Client: The target is an HPr family phosphocarrier from Bacillota: MIVRELEVLNELGFHSRVACRITRSAGEFQSSVHVKKNGQSFDLKNVTGVMMANAKHGDVVTVEIEGPDEEAAAAAMEKLFAEKFGER

The starting minibinder has 66 residues: HHEEEHHEEESEAAERLEKIMENILDLSMLISEIIKLLKNGSDEHMFRESIEDAIKILMEILEALQ

Predicted complex (target, then binder):
Amino acid sequence: MIVRELEVLNELGFHSRVACRITRSAGEFQSSVHVKKNGQSFDLKNVTGVMMANAKHGDVVTVEIEGPDEEAAAAAMEKLFAEKFGER
Amino acid sequence: HHEEEHHEEESEAAERLEKIMENILDLSMLISEIIKLLKNGSDEHMFRESIEDAIKILMEILEALQ
Repeated sequence: MIVRELEVLNELGFHSRVACRITRSAGEFQSSVHVKKNGQSFDLKNVTGVMMANAKHGDVVTVEIEGPDEEAAAAAMEKLFAEKFGER
Repeated sequence: HHEEEHHEEESEAAERLEKIMENILDLSMLISEIIKLLKNGSDEHMFRESIEDAIKILMEILEALQ
């Protein structure tokens, strides 16, 4: 299992367009990908789940990745967050 | 001496097409989510937000076509 602390850098945070982008990226991997926030766990392979996490600009979320391709999945999530999900 | 101009125009057209394609992919997935929100009777706020995001994506596609 890989655990990363990732900051939400885009202005709008986890709105529905970003939720779709996160879900599409996470769906490329066999590993499970979850965000832990406020004692809750949200599946990043589910668009509604990502929206329910409701992370905002400046939030730091704990991303947990576990599975056969977990290193590739973790790298993809780090890149996606760092690139602000292709947004401002 | 016009070959460089042709290469730049083709590169700009390719970048524009790529951006339109990315927006269309975003829109396709978002429409699927909007349908799920309607079937499940989900939070009106999430539905409204999804509609607003879809409108923004469509406007970006139109702007790229100018």

Where do they meet?

Consultant: The target offers Ser16, Arg17, Cys20, Arg21, Arg24, Val47, Thr48, Met51 and Met52 on helices, and Leu12, His15 and Asn46 in loops. Two binder helices lie against this site. Every structure here, and every gain, loss or tie, is a computational estimate, not a measurement.

Client: What does Leu25Val/Met29Asp do to the binder?

Consultant: The modelled interaction gets stronger, and this mutant becomes the parent sequence. On the first helix, Met29 lies against target Cys20, Thr23, Arg24 and Val47. Asp29 keeps Cys20 and forms a salt bridge with Arg24, while position 25 only grazes that arginine either way. The charge pairing plausibly helps, though the edits come together.

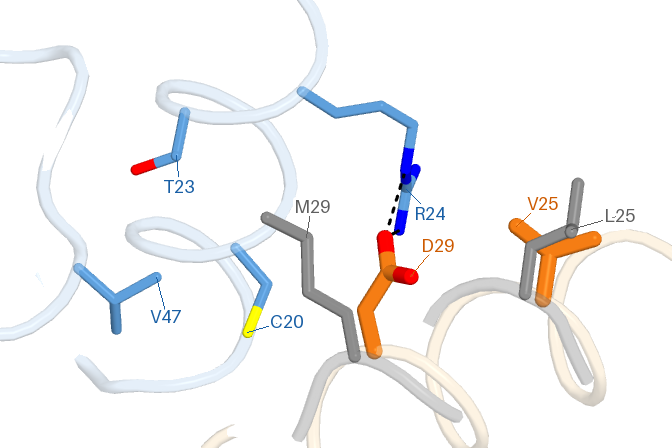
Leu25Val/Met29Asp near target Cys20, Thr23, Arg24 and Val47, with old side chains gray, new ones orange and target residues blue. These views use one predicted model apiece and draw its polar contacts as dashes; the text follows the consensus of the predictions, so the two can differ.

Client: And Leu30His/Met46Gln?

Consultant: The modelled interaction gets much weaker, with no reliable pose. In the parent sequence, Leu30 touches target Cys20, and Met46, on the second helix, meets target Thr48, Met51 and Met52. Polar replacements may suit these largely nonpolar contacts poorly.

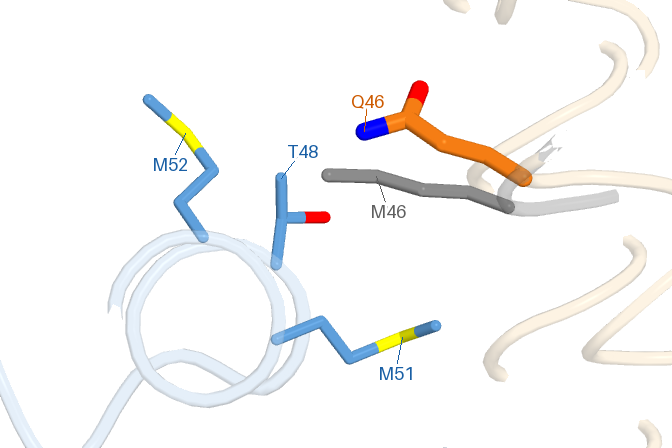
Met46Gln laid onto the parent sequence's pose, near target Thr48, Met51 and Met52.

Client: How about Met46Ala/Asp53Glu?

Consultant: It leaves the modelled interaction far weaker and the placement uncertain. Alanine has little reach toward the target's methionines. Asp53, on the second helix, hydrogen-bonds to target His15, Ser16 and the backbone of Ser16 and Arg17, an arrangement the longer glutamate may not fit. Either edit could be responsible.

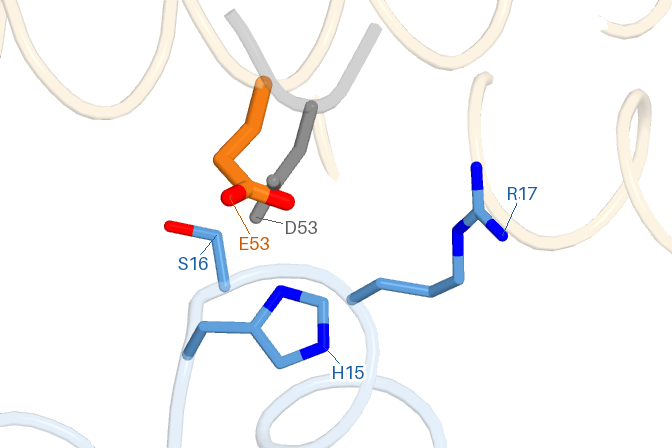
Asp53Glu beside target His15, Ser16 and Arg17.

Client: What happens with Val25Ala/Glu49Lys?

Consultant: The modelled interaction weakens sharply, and no pose is trustworthy. Val25 has little contact to lose, but Glu49, on the second helix, rests on target His15 and accepts a hydrogen bond from the Ser16 backbone. Lysine cannot accept that bond, making it the likelier cause.

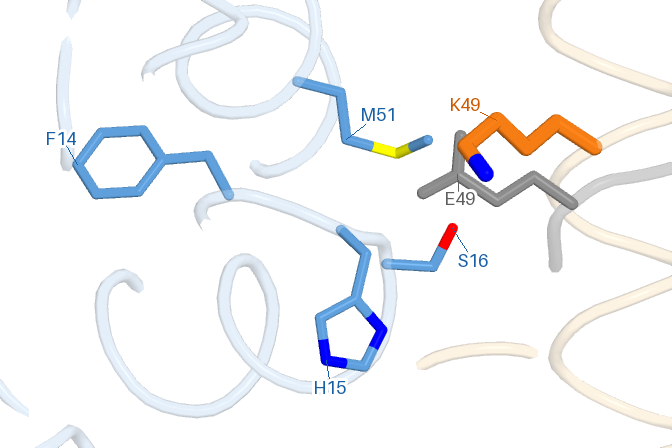
Edit Glu49Lys with target Phe14, His15, Ser16 and Met51.

Client: Asn23Ile/Asp53His?

Consultant: A much weaker modelled interaction results, without a dependable pose. Isoleucine cannot reproduce binder Asn23's hydrogen bond to target Arg17, and histidine puts a bulky ring where Asp53's small carboxylate sits. Both changes could contribute.

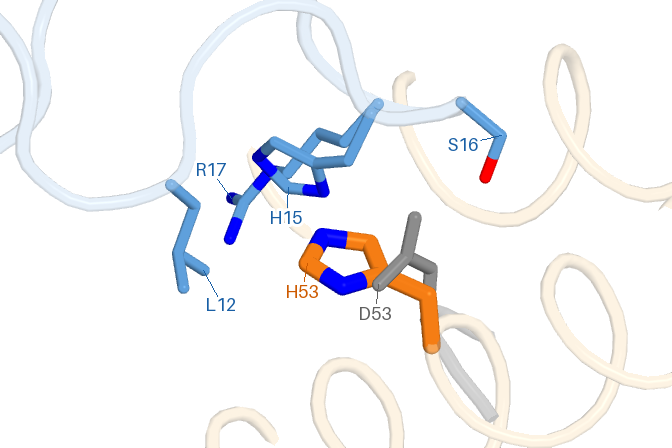
Asp53His overlaid on the parent sequence's pose, near target Leu12, His15, Ser16 and Arg17.

Client: How does Leu37Phe/Met46Ser fare?

Consultant: The modelled interaction gets weaker, and the binder sits differently. Leu37 brushes target Thr48 and Met46 reaches the target's methionines, but neither replacement holds a steady contact. Losing that nonpolar support may let the binder shift.

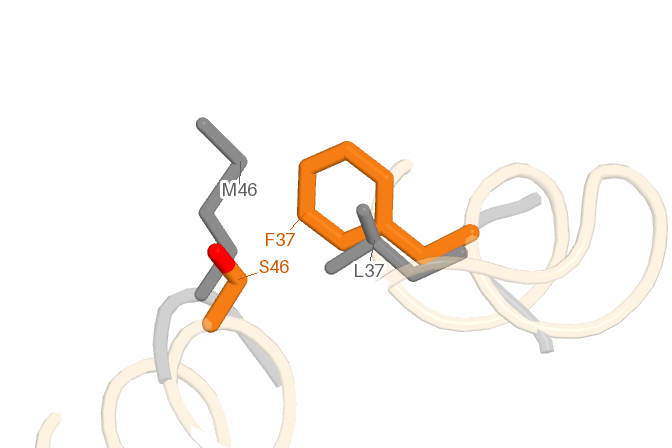
Leu37Phe/Met46Ser with the old binder laid onto the new pose, and no target residue close enough to draw.

Client: And Val25Glu/Asp29Ser?

Consultant: This weakens the modelled interaction and leaves the pose in doubt. Serine cannot form Asp29's salt bridge to target Arg24, and an acid at the more peripheral position 25 apparently does not compensate.

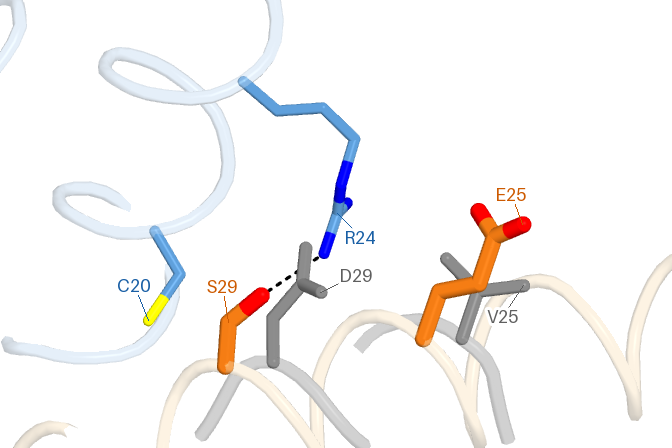
Val25Glu/Asp29Ser near target Cys20 and Arg24.

Client: What about Glu60Arg?

Consultant: The modelled interaction becomes far weaker, with no credible pose. Glu60, on the second helix, forms a salt bridge with target Arg17. Reversing its charge probably turns attraction into repulsion.

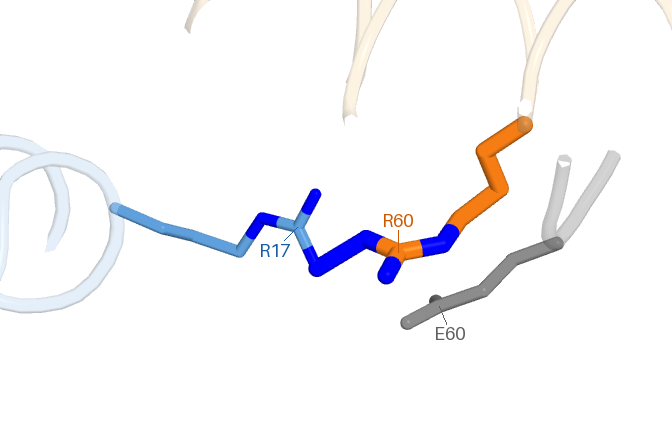
Glu60Arg beside target Arg17.

Client: What does Glu49Arg do?

Consultant: It greatly weakens the modelled interaction, and the pose is unresolved. Like lysine, arginine cannot accept the hydrogen bond from target Ser16's backbone, and it brings positive charge to an arginine-rich site. This edit stands alone, so position 49 itself appears to matter.

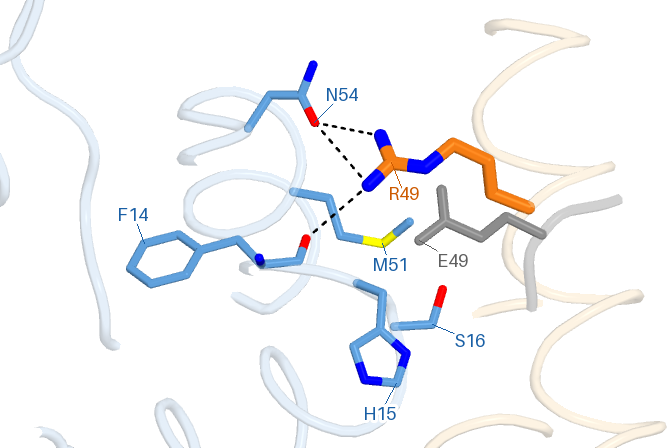
Glu49Arg with target Phe14, His15, Ser16, Met51 and Asn54.

Client: And Ile57Val?

Consultant: The modelled interaction gets stronger, so this is now the parent sequence. Both side chains lie against target Arg17 from the second helix, but valine is one carbon smaller. Binder Ser50 gains side-chain and backbone hydrogen bonds to target Ser16, while Asp53 trades its bond to that serine's side chain for close packing. The trim may let the helix settle more favorably.

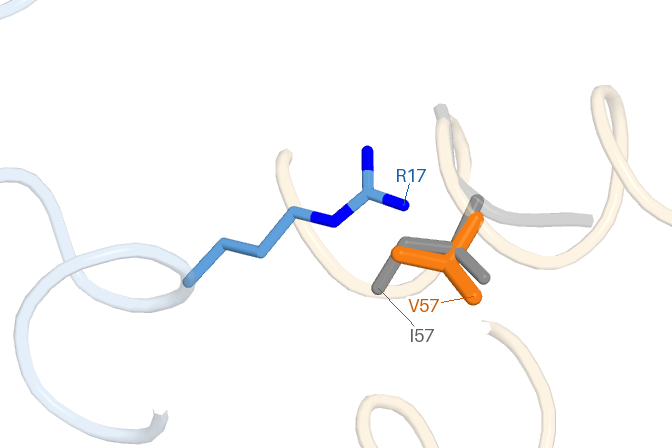
Ile57Val against target Arg17.

Client: How does Glu33Val/Leu62Arg fare?

Consultant: A stronger modelled interaction follows, and both edits join the parent sequence. On the first helix, Val33 keeps Glu33's contact with target Val47 but gives up its hydrogen bond to Thr48. Binder Glu49 gains a bond to target Ser16's side chain. Position 62 has no steady target contact either way, so the nonpolar match with Val47 is the likelier explanation, though not isolated.

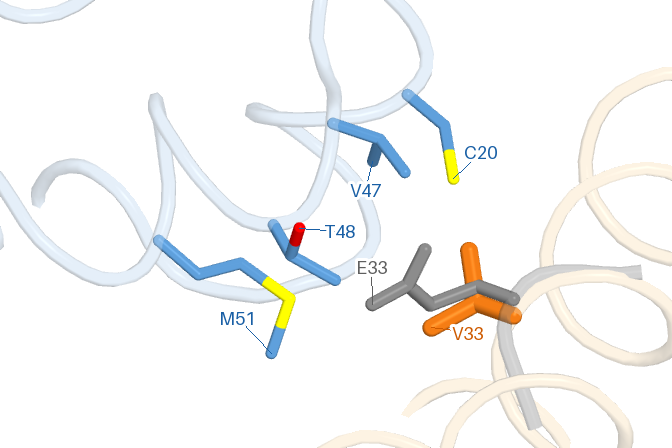
Glu33Val with target Cys20, Val47, Thr48 and Met51.

Client: Val25Gln?

Consultant: The modelled interaction is essentially unchanged, and Val25 stays. Valine now lies against target Arg24, as does glutamine, suggesting this position accepts polar or nonpolar side chains.

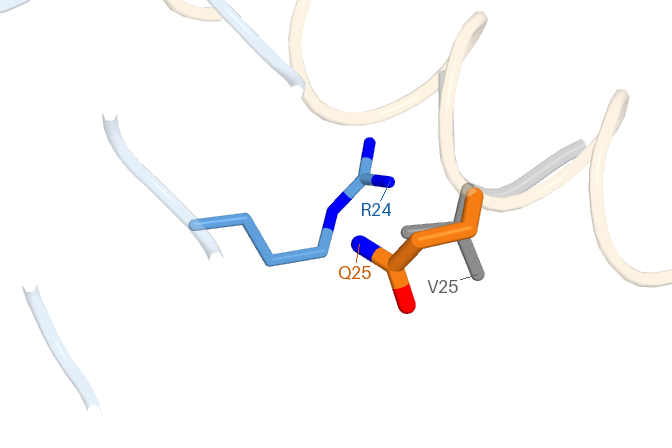
Val25Gln beside target Arg24.

Client: What happens with Lys36Ser/Asp53Val?

Consultant: The modelled interaction gets much weaker. Ser36 loses lysine's contact with target Thr48. Val53 still touches target His15 and Arg17 but makes none of aspartate's hydrogen bonds, and binder Ser50 loses one to target Ser16. The lost polar network probably matters most, though Ser36 may contribute.

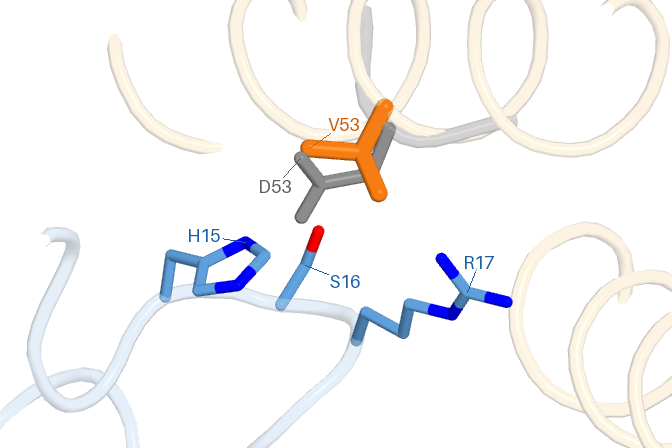
Asp53Val near target His15, Ser16 and Arg17.

Client: And Asp29Phe/Ser50Leu?

Consultant: That gives a far weaker modelled interaction. Phe29 covers target Cys20, Thr23 and Val47 but forfeits the Arg24 salt bridge. Leu50 touches target Ser16 without serine's hydrogen bonds, and binder Glu49 loses its bond there too. Added nonpolar contact seems a poor trade for these polar pairings.

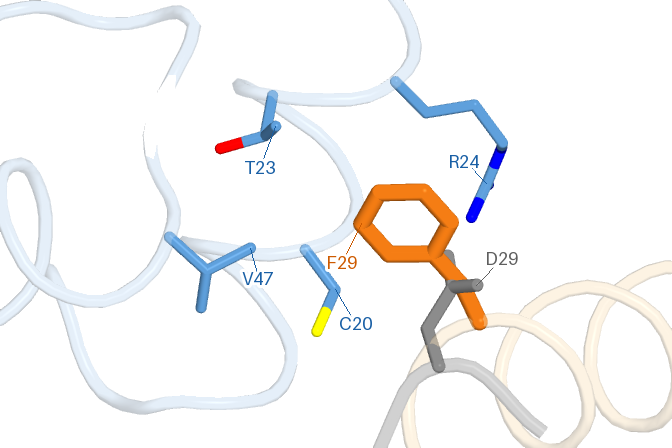
Asp29Phe with target Cys20, Thr23, Arg24 and Val47.

Client: What about Asp29Val?

Consultant: The modelled interaction weakens greatly. Valine keeps the contact with target Cys20 but loses the salt bridge to Arg24, and binder contacts around target Ser16 rearrange. As a lone edit, it supports the inference that the charge at 29 matters.

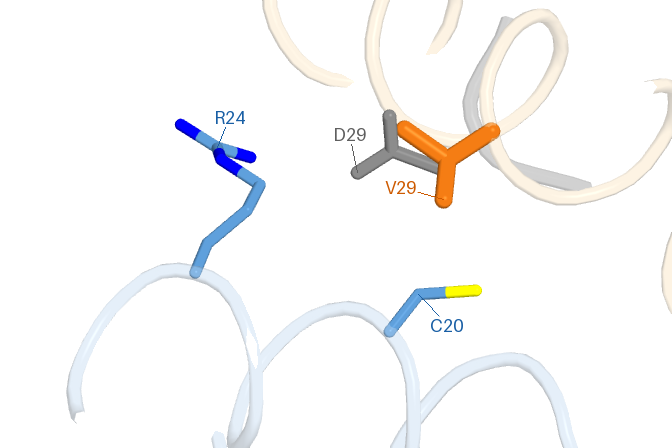
Asp29Val near target Cys20 and Arg24.

Client: Val33Ser?

Consultant: The modelled interaction gets weaker. Serine still touches target Val47 but offers less nonpolar surface. Binder Glu49 and Ser50 also lose hydrogen bonds to target Ser16, although Asp53 regains one, so Val33 may help position the whole binder.

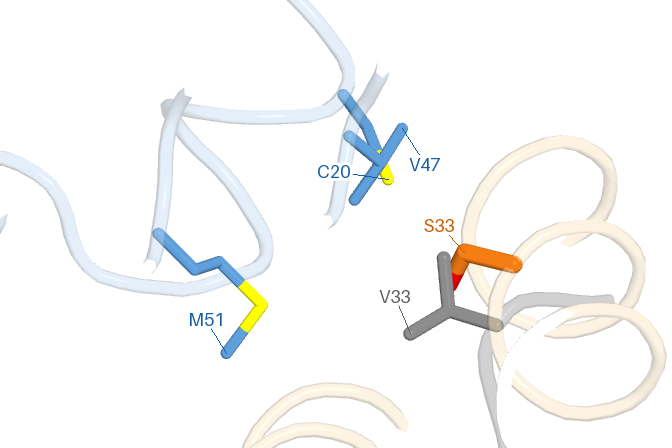
Val33Ser with target Cys20, Val47 and Met51.

Client: How about Asp26Gly/Glu49Asp?

Consultant: It makes the modelled interaction much weaker. Asp26, on the first helix, forms salt bridges with target Arg17, Arg21 and Arg24. Glycine loses all three and may loosen the helix. The shorter Asp49 only skims target Ser16, losing glutamate's hydrogen bond and its His15 contact. Their separate costs are unknown.

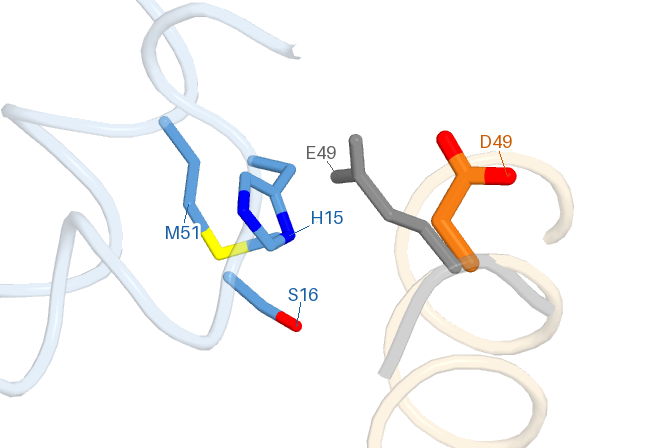
Glu49Asp near target His15, Ser16 and Met51.

Client: And Val57Leu?

Consultant: The modelled interaction becomes far weaker. Leucine hardly reaches target Arg17, and binder Glu49 and Ser50 lose hydrogen bonds to target Ser16, while Asp53 regains one. Valine outperforms both isoleucine and leucine, suggesting a compact side chain fits best.

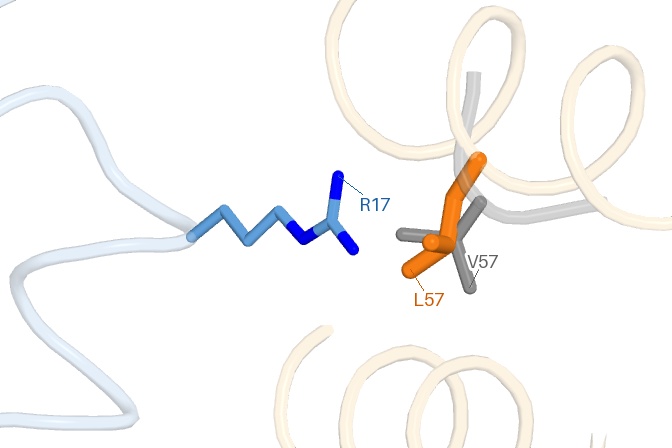
Val57Leu beside target Arg17.

Client: Which design comes out best overall?

Consultant: The one carrying Leu25Val/Met29Asp/Glu33Val/Ile57Val/Leu62Arg. Its modelled interaction is far stronger than the starting design's, and its interface is confidently predicted.

Its sequence is: HHEEEHHEEESEAAERLEKIMENIVDLSDLISVIIKLLKNGSDEHMFRESIEDAIKVLMEIREALQ

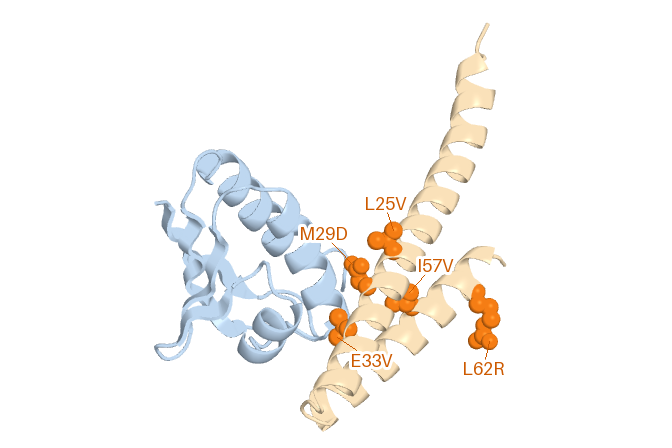
The whole final complex, target pale blue and binder pale orange, with side chains that differ from the start as orange spheres.

Client: So what does this target want from a binder?

Consultant: The predictions favor acids facing its arginines: binder Asp26 among Arg17, Arg21 and Arg24, Asp29 at Arg24, and Glu60 at Arg17. Around target His15 and Ser16, they favor hydrogen bonds from binder Glu49, Ser50 and Asp53.

Nonpolar side chains appear to suit the rest: binder Val33 against target Val47, compact Val57 against Arg17, Leu30 against Cys20, and Met46 against Met51 and Met52. Position 25 looks more tolerant. The evidence for binder positions 26, 30, 46, 50 and 53 comes from paired edits, so it is less certain.

The predictions argue against positive charge at 49 or 60, losing the acid at 29, serine at 33, larger side chains at 57, and disturbing the hydrogen bonds around target Ser16.